# Shaping a minibinder for a FimV C-terminal domain protein

An arginine stands on a loop of the target, a FimV C-terminal domain-containing protein from Burkholderiales, beside helices rich in leucine and methionine. An 80-residue minibinder faces this site with a pair of helices.

Target sequence: MSNPTPDALHDAMGRQLFAQLEALPGSRRLKPEQLEVIYSLAYAHVVQNQHAQALPIFAFLVQYGPTRRHYLAGLALCLHAGGRFDEAVNMHSLALVLFPEHLEPALHMAESLAAKGDIDAARHLLKQVVATDTPELSARAATLLERLARREEATT

Starting binder: FELEEEDEDEDEDEEEDEEFLAALVKLIMALKKRIEEALAKKEDGEDGEEVEEELRMLIRLLPFLMTLLAIFMEYRKKNR

All structures and binding effects here are computed, not measured. Binder helix 1 begins with its acidic side chains against the arginine, target Arg29, while helix 2 covers mostly nonpolar surface. Each mutant is built from, and compared with, the best design so far. Mutations and residues belong to the binder unless marked as the target's.

## Mutant 1

What happens with E12Q and D17K in helix 1, plus F64W and Y75E in helix 2? Predicted binding is much weaker. No reliable pose emerges, so only the old contacts offer clues. Lysine may be unable to replace Asp17's hydrogen bond to target Gln63, and tryptophan may crowd Phe64's place against target Asn90, Ser93 and Leu94.

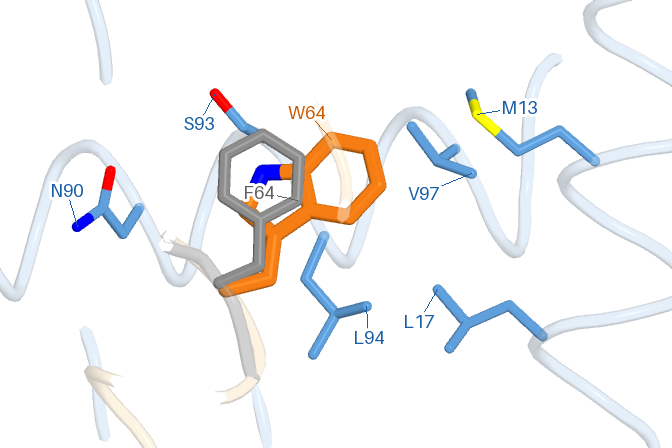
F64W near target Asn90, Ser93 and Leu94, with the old side chain gray, the new one orange and target residues blue. In every panel, a dashed line is a polar contact in that particular model; some don't hold up in repeat predictions, and the text doesn't count them.

## Mutant 2

How do R34M, F72Y and N79A fare? The calculation strongly disfavors them and leaves the pose uncertain. Methionine cannot reproduce Arg34's hydrogen bond to target Gln16, while tyrosine adds a hydroxyl where Phe72 rests on target Gln63. Either could matter.

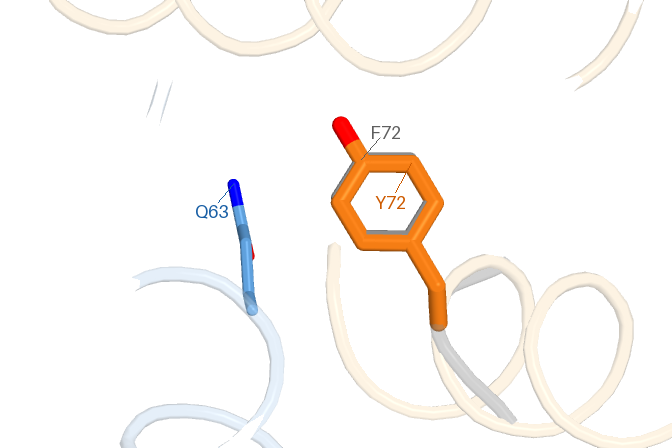
F72Y beside target Gln63.

## Mutant 3

Does the design tolerate F20L, R34K and L68V? By the model, it is far less likely to bind. There is no dependable pose to inspect, but all three side chains shrink, and leucine may poorly replace Phe20's broad ring against target Leu24 and Gln63.

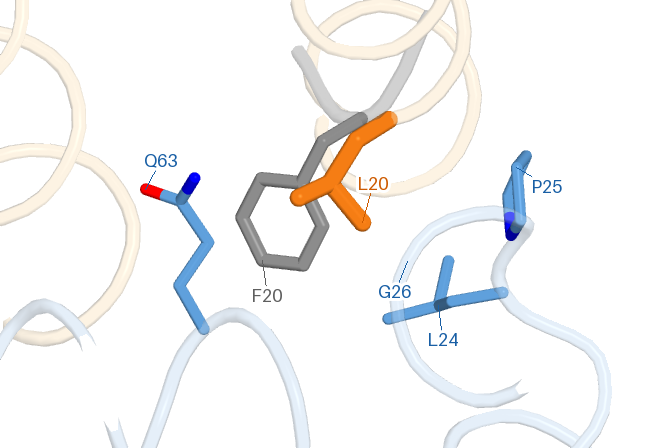
F20L with target Leu24, Pro25 and Gln63.

## Mutant 4

What follows from R34Q, M57V and P63A? They are predicted to destabilize the complex. Met57 reaches target Leu9, His10 and Met13, whereas the shorter valine keeps only Met13. The hydrogen bond from position 34 also goes and helix 2 repacks, so the loss may be shared.

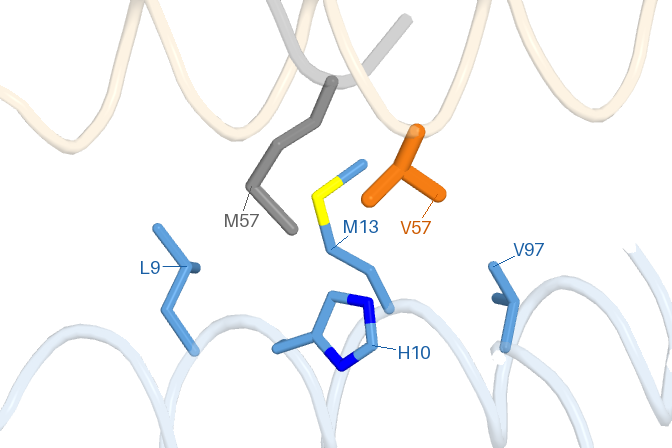
M57V with target Leu9, His10 and Met13.

## Mutant 5

Where do E19D, E53K and L68I lead? Their effect is computed to be very unfavorable. Asp19 loses Glu19's salt bridge to target Arg28, plausibly because it is shorter, and Lys53 only grazes target Leu9. Ile68 gains target Met91, but Leu58, Leu61 and Leu65 each lose nonpolar packing.

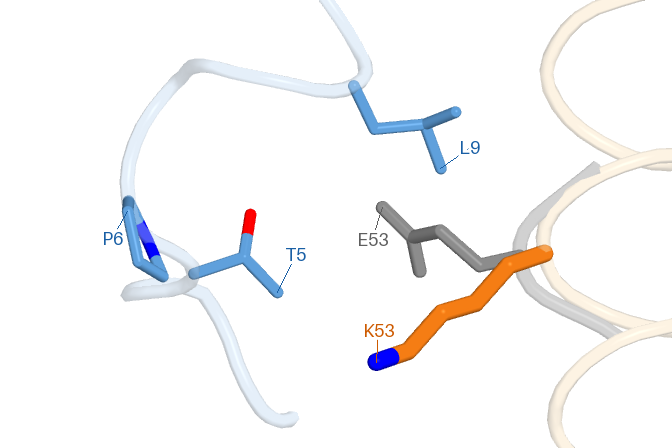
E53K near target Thr5, Pro6 and Leu9.

## Mutant 6

What do E16W, R34E and F64Y do? Predicted binding weakens. Trp16 spreads over the target loop but gives up Glu16's hydrogen bonds to target Tyr64 and the Arg28 backbone. Glu34 loses its predecessor's hydrogen bond, while Tyr64 of the binder packs as phenylalanine did. Extra surface apparently cannot repay the polar losses.

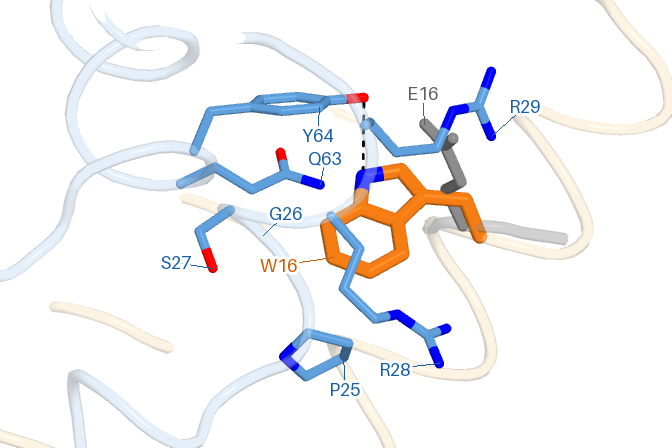
E16W with target Pro25, Arg28, Arg29 and Tyr64.

## Mutant 7

How does the model judge F20I, L58W and I71Y? It finds binding far less likely, and cannot place the binder with confidence. Leu58 normally meets target Met13, and Ile71 meets target Leu75 and Leu79. Large rings may overfill these spots, although Phe20's ring is lost too.

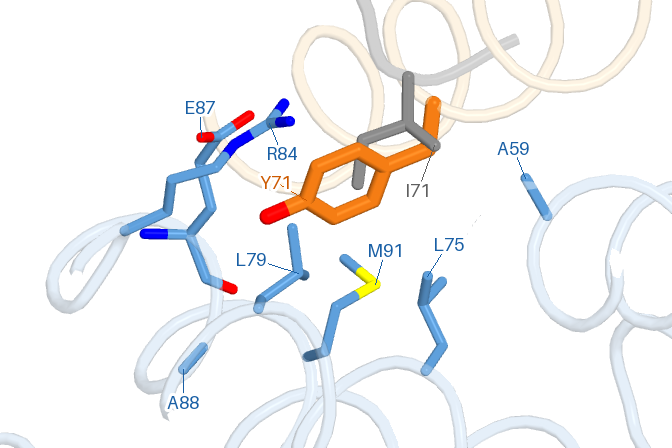
I71Y laid onto the earlier design's pose, near target Leu75, Leu79 and Met91.

## Mutant 8

What about E19D, L58E, F64G and I71N? This set is heavily disfavored by the calculation, with no trustworthy pose. Glu58 and Asn71 would bring polar groups against greasy target side chains, and glycine tends to loosen a helix.

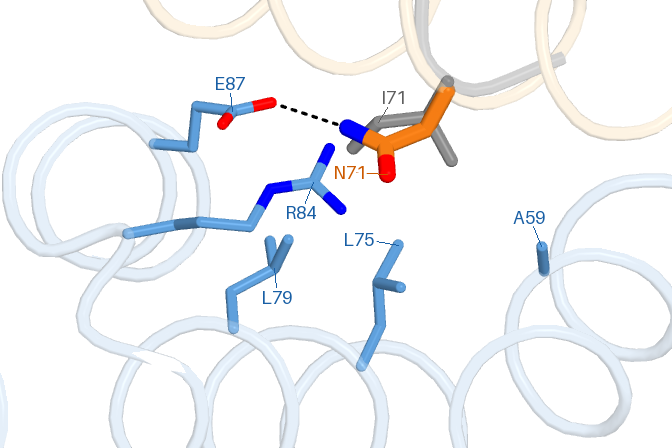
I71N near target Leu75, Leu79 and Arg84.

## Mutant 9

Do E12K, R34Q, F64A and N79A change the picture? Predicted binding is about the same, and the starting binder stays the best design so far. Polar bonds to target Arg29 and Gln16 disappear, along with Phe64's packing. Meanwhile Glu54, Met57, Leu61 and Ala79 gain target Met13, Val97, Leu17 and Phe60, respectively, which may compensate.

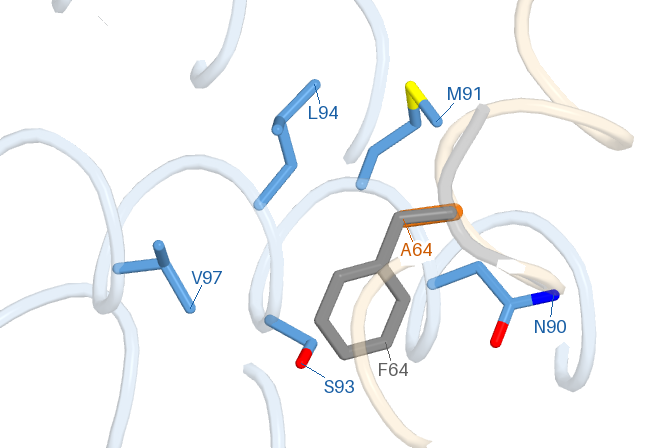
F64A with target Asn90, Met91 and Leu94.

## Mutant 10

What comes of E12Q, L27V, R60I and F64A? They are predicted to stabilize the complex, making this the best design so far, and all four carry forward. Gln12 hydrogen-bonds to target Arg29 in place of a salt bridge, Val27 still meets target Gln20, and Ile60 brushes target Ser93.

Ala64 rests on target Leu94, and Glu54, Met57 and Leu61 make the same gains as in mutant 9. Both mutants contain F64A, suggesting that a small residue lets helix 2 settle differently, though neither isolates it.

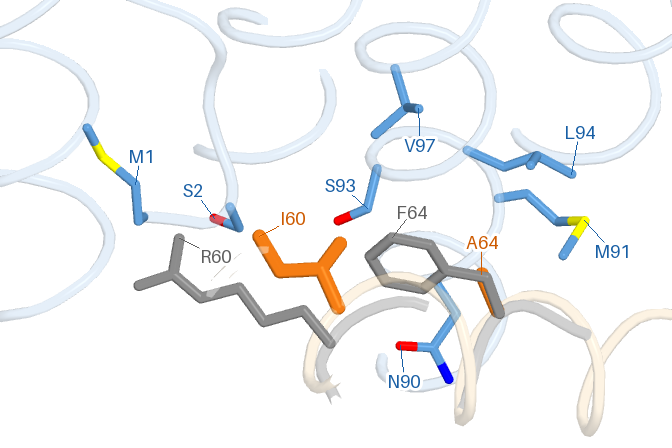
F64A and R60I near target Asn90, Ser93, Leu94 and Val97.

## Mutant 11

How do V27M, E54L and P63Y affect this new design? They are computed to be unfavorable. Met27 extends beyond target Gln20 to Leu21 and Leu24, Leu54 retains target Met13, and Tyr63 only skims target Asn90. Leu61 loses target Leu17, but the contacts offer no clear explanation.

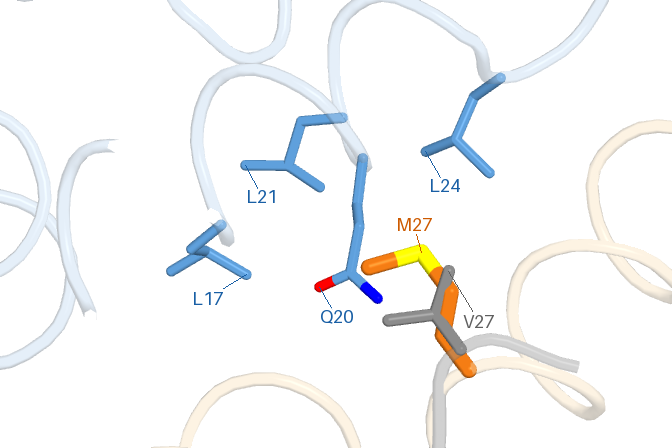
V27M with target Gln20, Leu21 and Leu24.

## Mutant 12

What is the effect of D13Y, E16D, V27S and I60W? Predicted binding falls sharply. Tyr13 forfeits Asp13's salt bridge to target Arg29, and Asp16 switches its own from target Arg28 to Arg29. Ser27 scarcely reaches target Gln20, while Trp60 finds target Met109. Helix 1 may be less well anchored as a result.

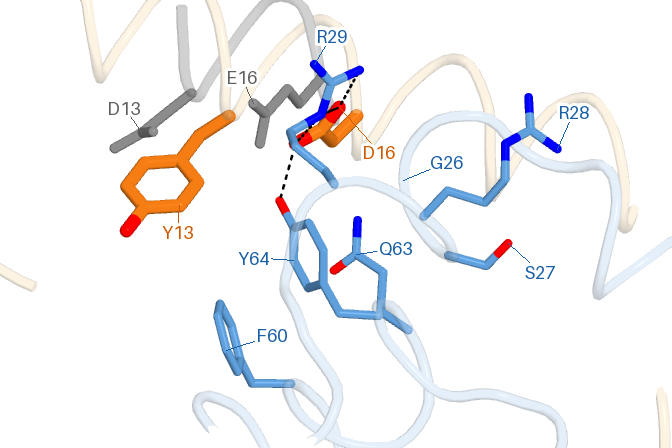
E16D and D13Y with target Arg28, Arg29, Phe60 and Tyr64.

## Mutant 13

How does the complex respond to E19L, E53L, A64Q and F72Y? The model predicts marked destabilization. Gln64 adds a hydrogen bond to target Ser93, Leu53 packs against target Pro6 and Leu9, and Tyr72 keeps target Gln63. Leu19, however, cannot form the salt bridge to target Arg28, one plausible cost.

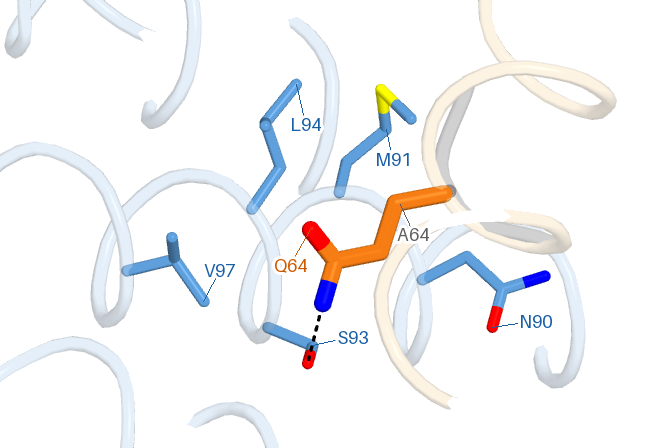
A64Q with target Ser93 and Leu94.

## Mutant 14

What results from E53T, E54M, M57V and N79A? The calculation sees little difference, and they are not kept. Val57 gives up target Val97 but holds target His10 and Met13, while Thr53 and Met54 cover target Leu9. Neighbors may thus offset a shorter residue 57. Position 79 makes no lasting contact either way.

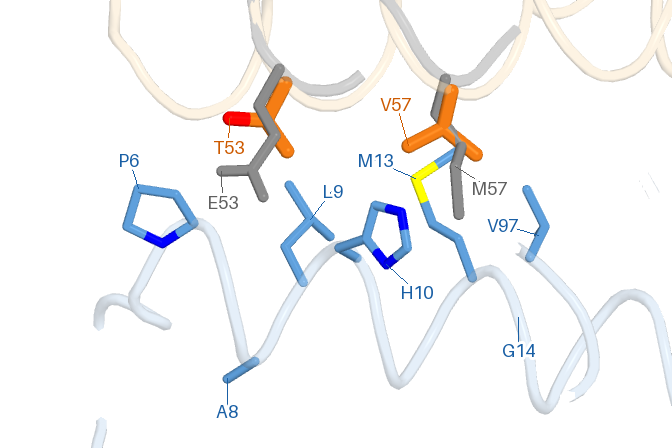
M57V and E53T with target Pro6, Leu9, His10 and Met13.

## Mutant 15

And E50I, P63A and Y75E, all in helix 2? Predicted binding is stronger, so all three join the best design so far. Glu50 had no stable partner, but nonpolar Ile50 lies against target Pro4, Thr5 and Pro6, a plausible source of the gain.

Ala63 remains peripheral, though replacing proline may steady the helix. Glu75 keeps target Pro56 while losing tyrosine's contacts with target Leu55 and Ala59. Leu68 and Phe72 pick up target Met91 and Val62, respectively.

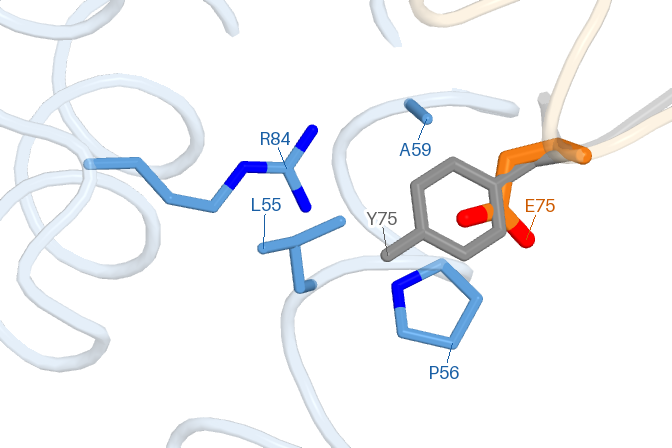
Y75E with target Leu55, Pro56 and Ala59.

## Mutant 16

Where do F20W, E53V and E54M leave the design? It is less likely to bind, by the model. Trp20 adds target Pro25 and a hydrogen bond to the target Gln63 backbone, while Val53 and Met54 pack on target Pro6 and Met13, respectively. Yet Ile50 loses target Pro6 and Phe72 loses target Val62, so the newcomers may displace useful packing.

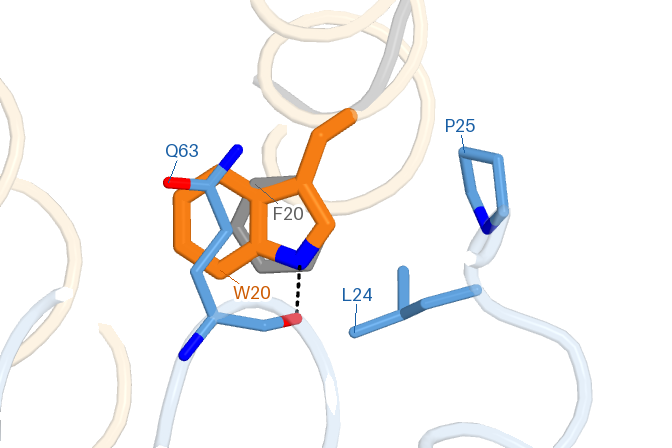
F20W with target Leu24, Pro25 and Gln63.

## Mutant 17

What do E16K, R34Y, L61W and I71V bring? They are computed to be highly unfavorable, and no convincing pose remains. Lys16 puts a positive charge where glutamate paired with target Arg28, probably causing repulsion. Tryptophan may also be too large for Leu61's place against target Leu17 and Val97.

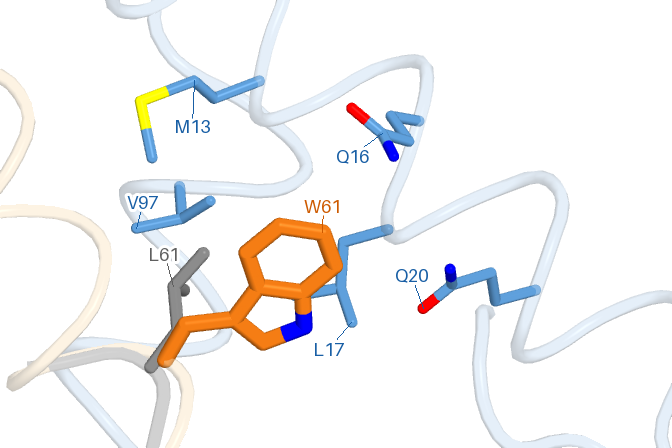
L61W near target Met13, Leu17 and Val97.

## Mutant 18

How do D17E, E19M, F20Y and L65M compare? The calculation disfavors them. Tyr20 bonds to the target Gln63 backbone, and Met65 gains target Leu21 and Leu94. But Glu17 loses aspartate's hydrogen bond to target Gln63, and Met19 loses the salt bridge to target Arg28. These losses may outweigh the additions.

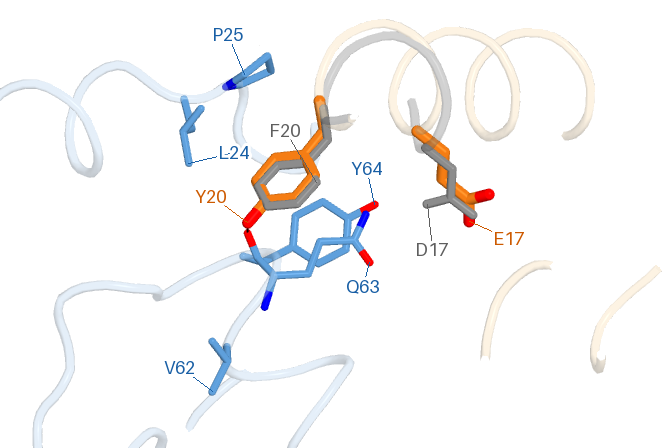
F20Y and D17E with target Leu24, Pro25 and Gln63.

## The resulting design

Mutant 15 is the best overall, with a confidently modelled interface and stronger predicted binding than the start. It carries E12Q, L27V, E50I, R60I, P63A, F64A and Y75E.

Final binder: FELEEEDEDEDQDEEEDEEFLAALVKVIMALKKRIEEALAKKEDGEDGEIVEEELRMLIILLAALMTLLAIFMEERKKNR

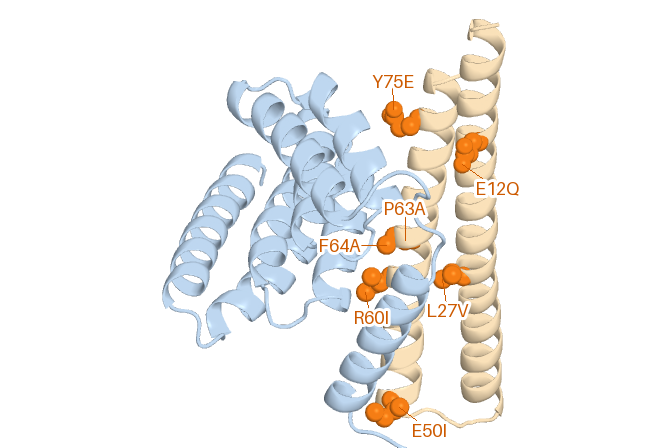
The final complex, target pale blue and binder pale orange, with side chains that differ from the start as orange spheres.

## What this target wants

Because mutations always come in groups, each preference is an inference. On helix 1, the predictions favor Glu16 and Glu19 facing target Arg28, Asp17 bonding to target Gln63, and Phe20 against target Leu24. Neutral glutamine suffices at position 12.

On helix 2, they favor nonpolar side chains of moderate size: Ile50 near the target's N-terminus, Met57 and Leu58 on target Met13, Leu61 against target Leu17 and Val97, and Ile71 on target Leu79. Alanine suits position 64, and Phe72 covers target Val62 and Gln63. Thr67 and Glu74 bond to target Asn90 and Arg84, respectively, but are never varied.

The predictions argue against removing or shortening the glutamates at 16 and 19, replacing Phe20, putting large rings at 58, 61 or 71, or making 58 and 71 polar. Additional contacts often fail to improve predicted binding when established ones are lost.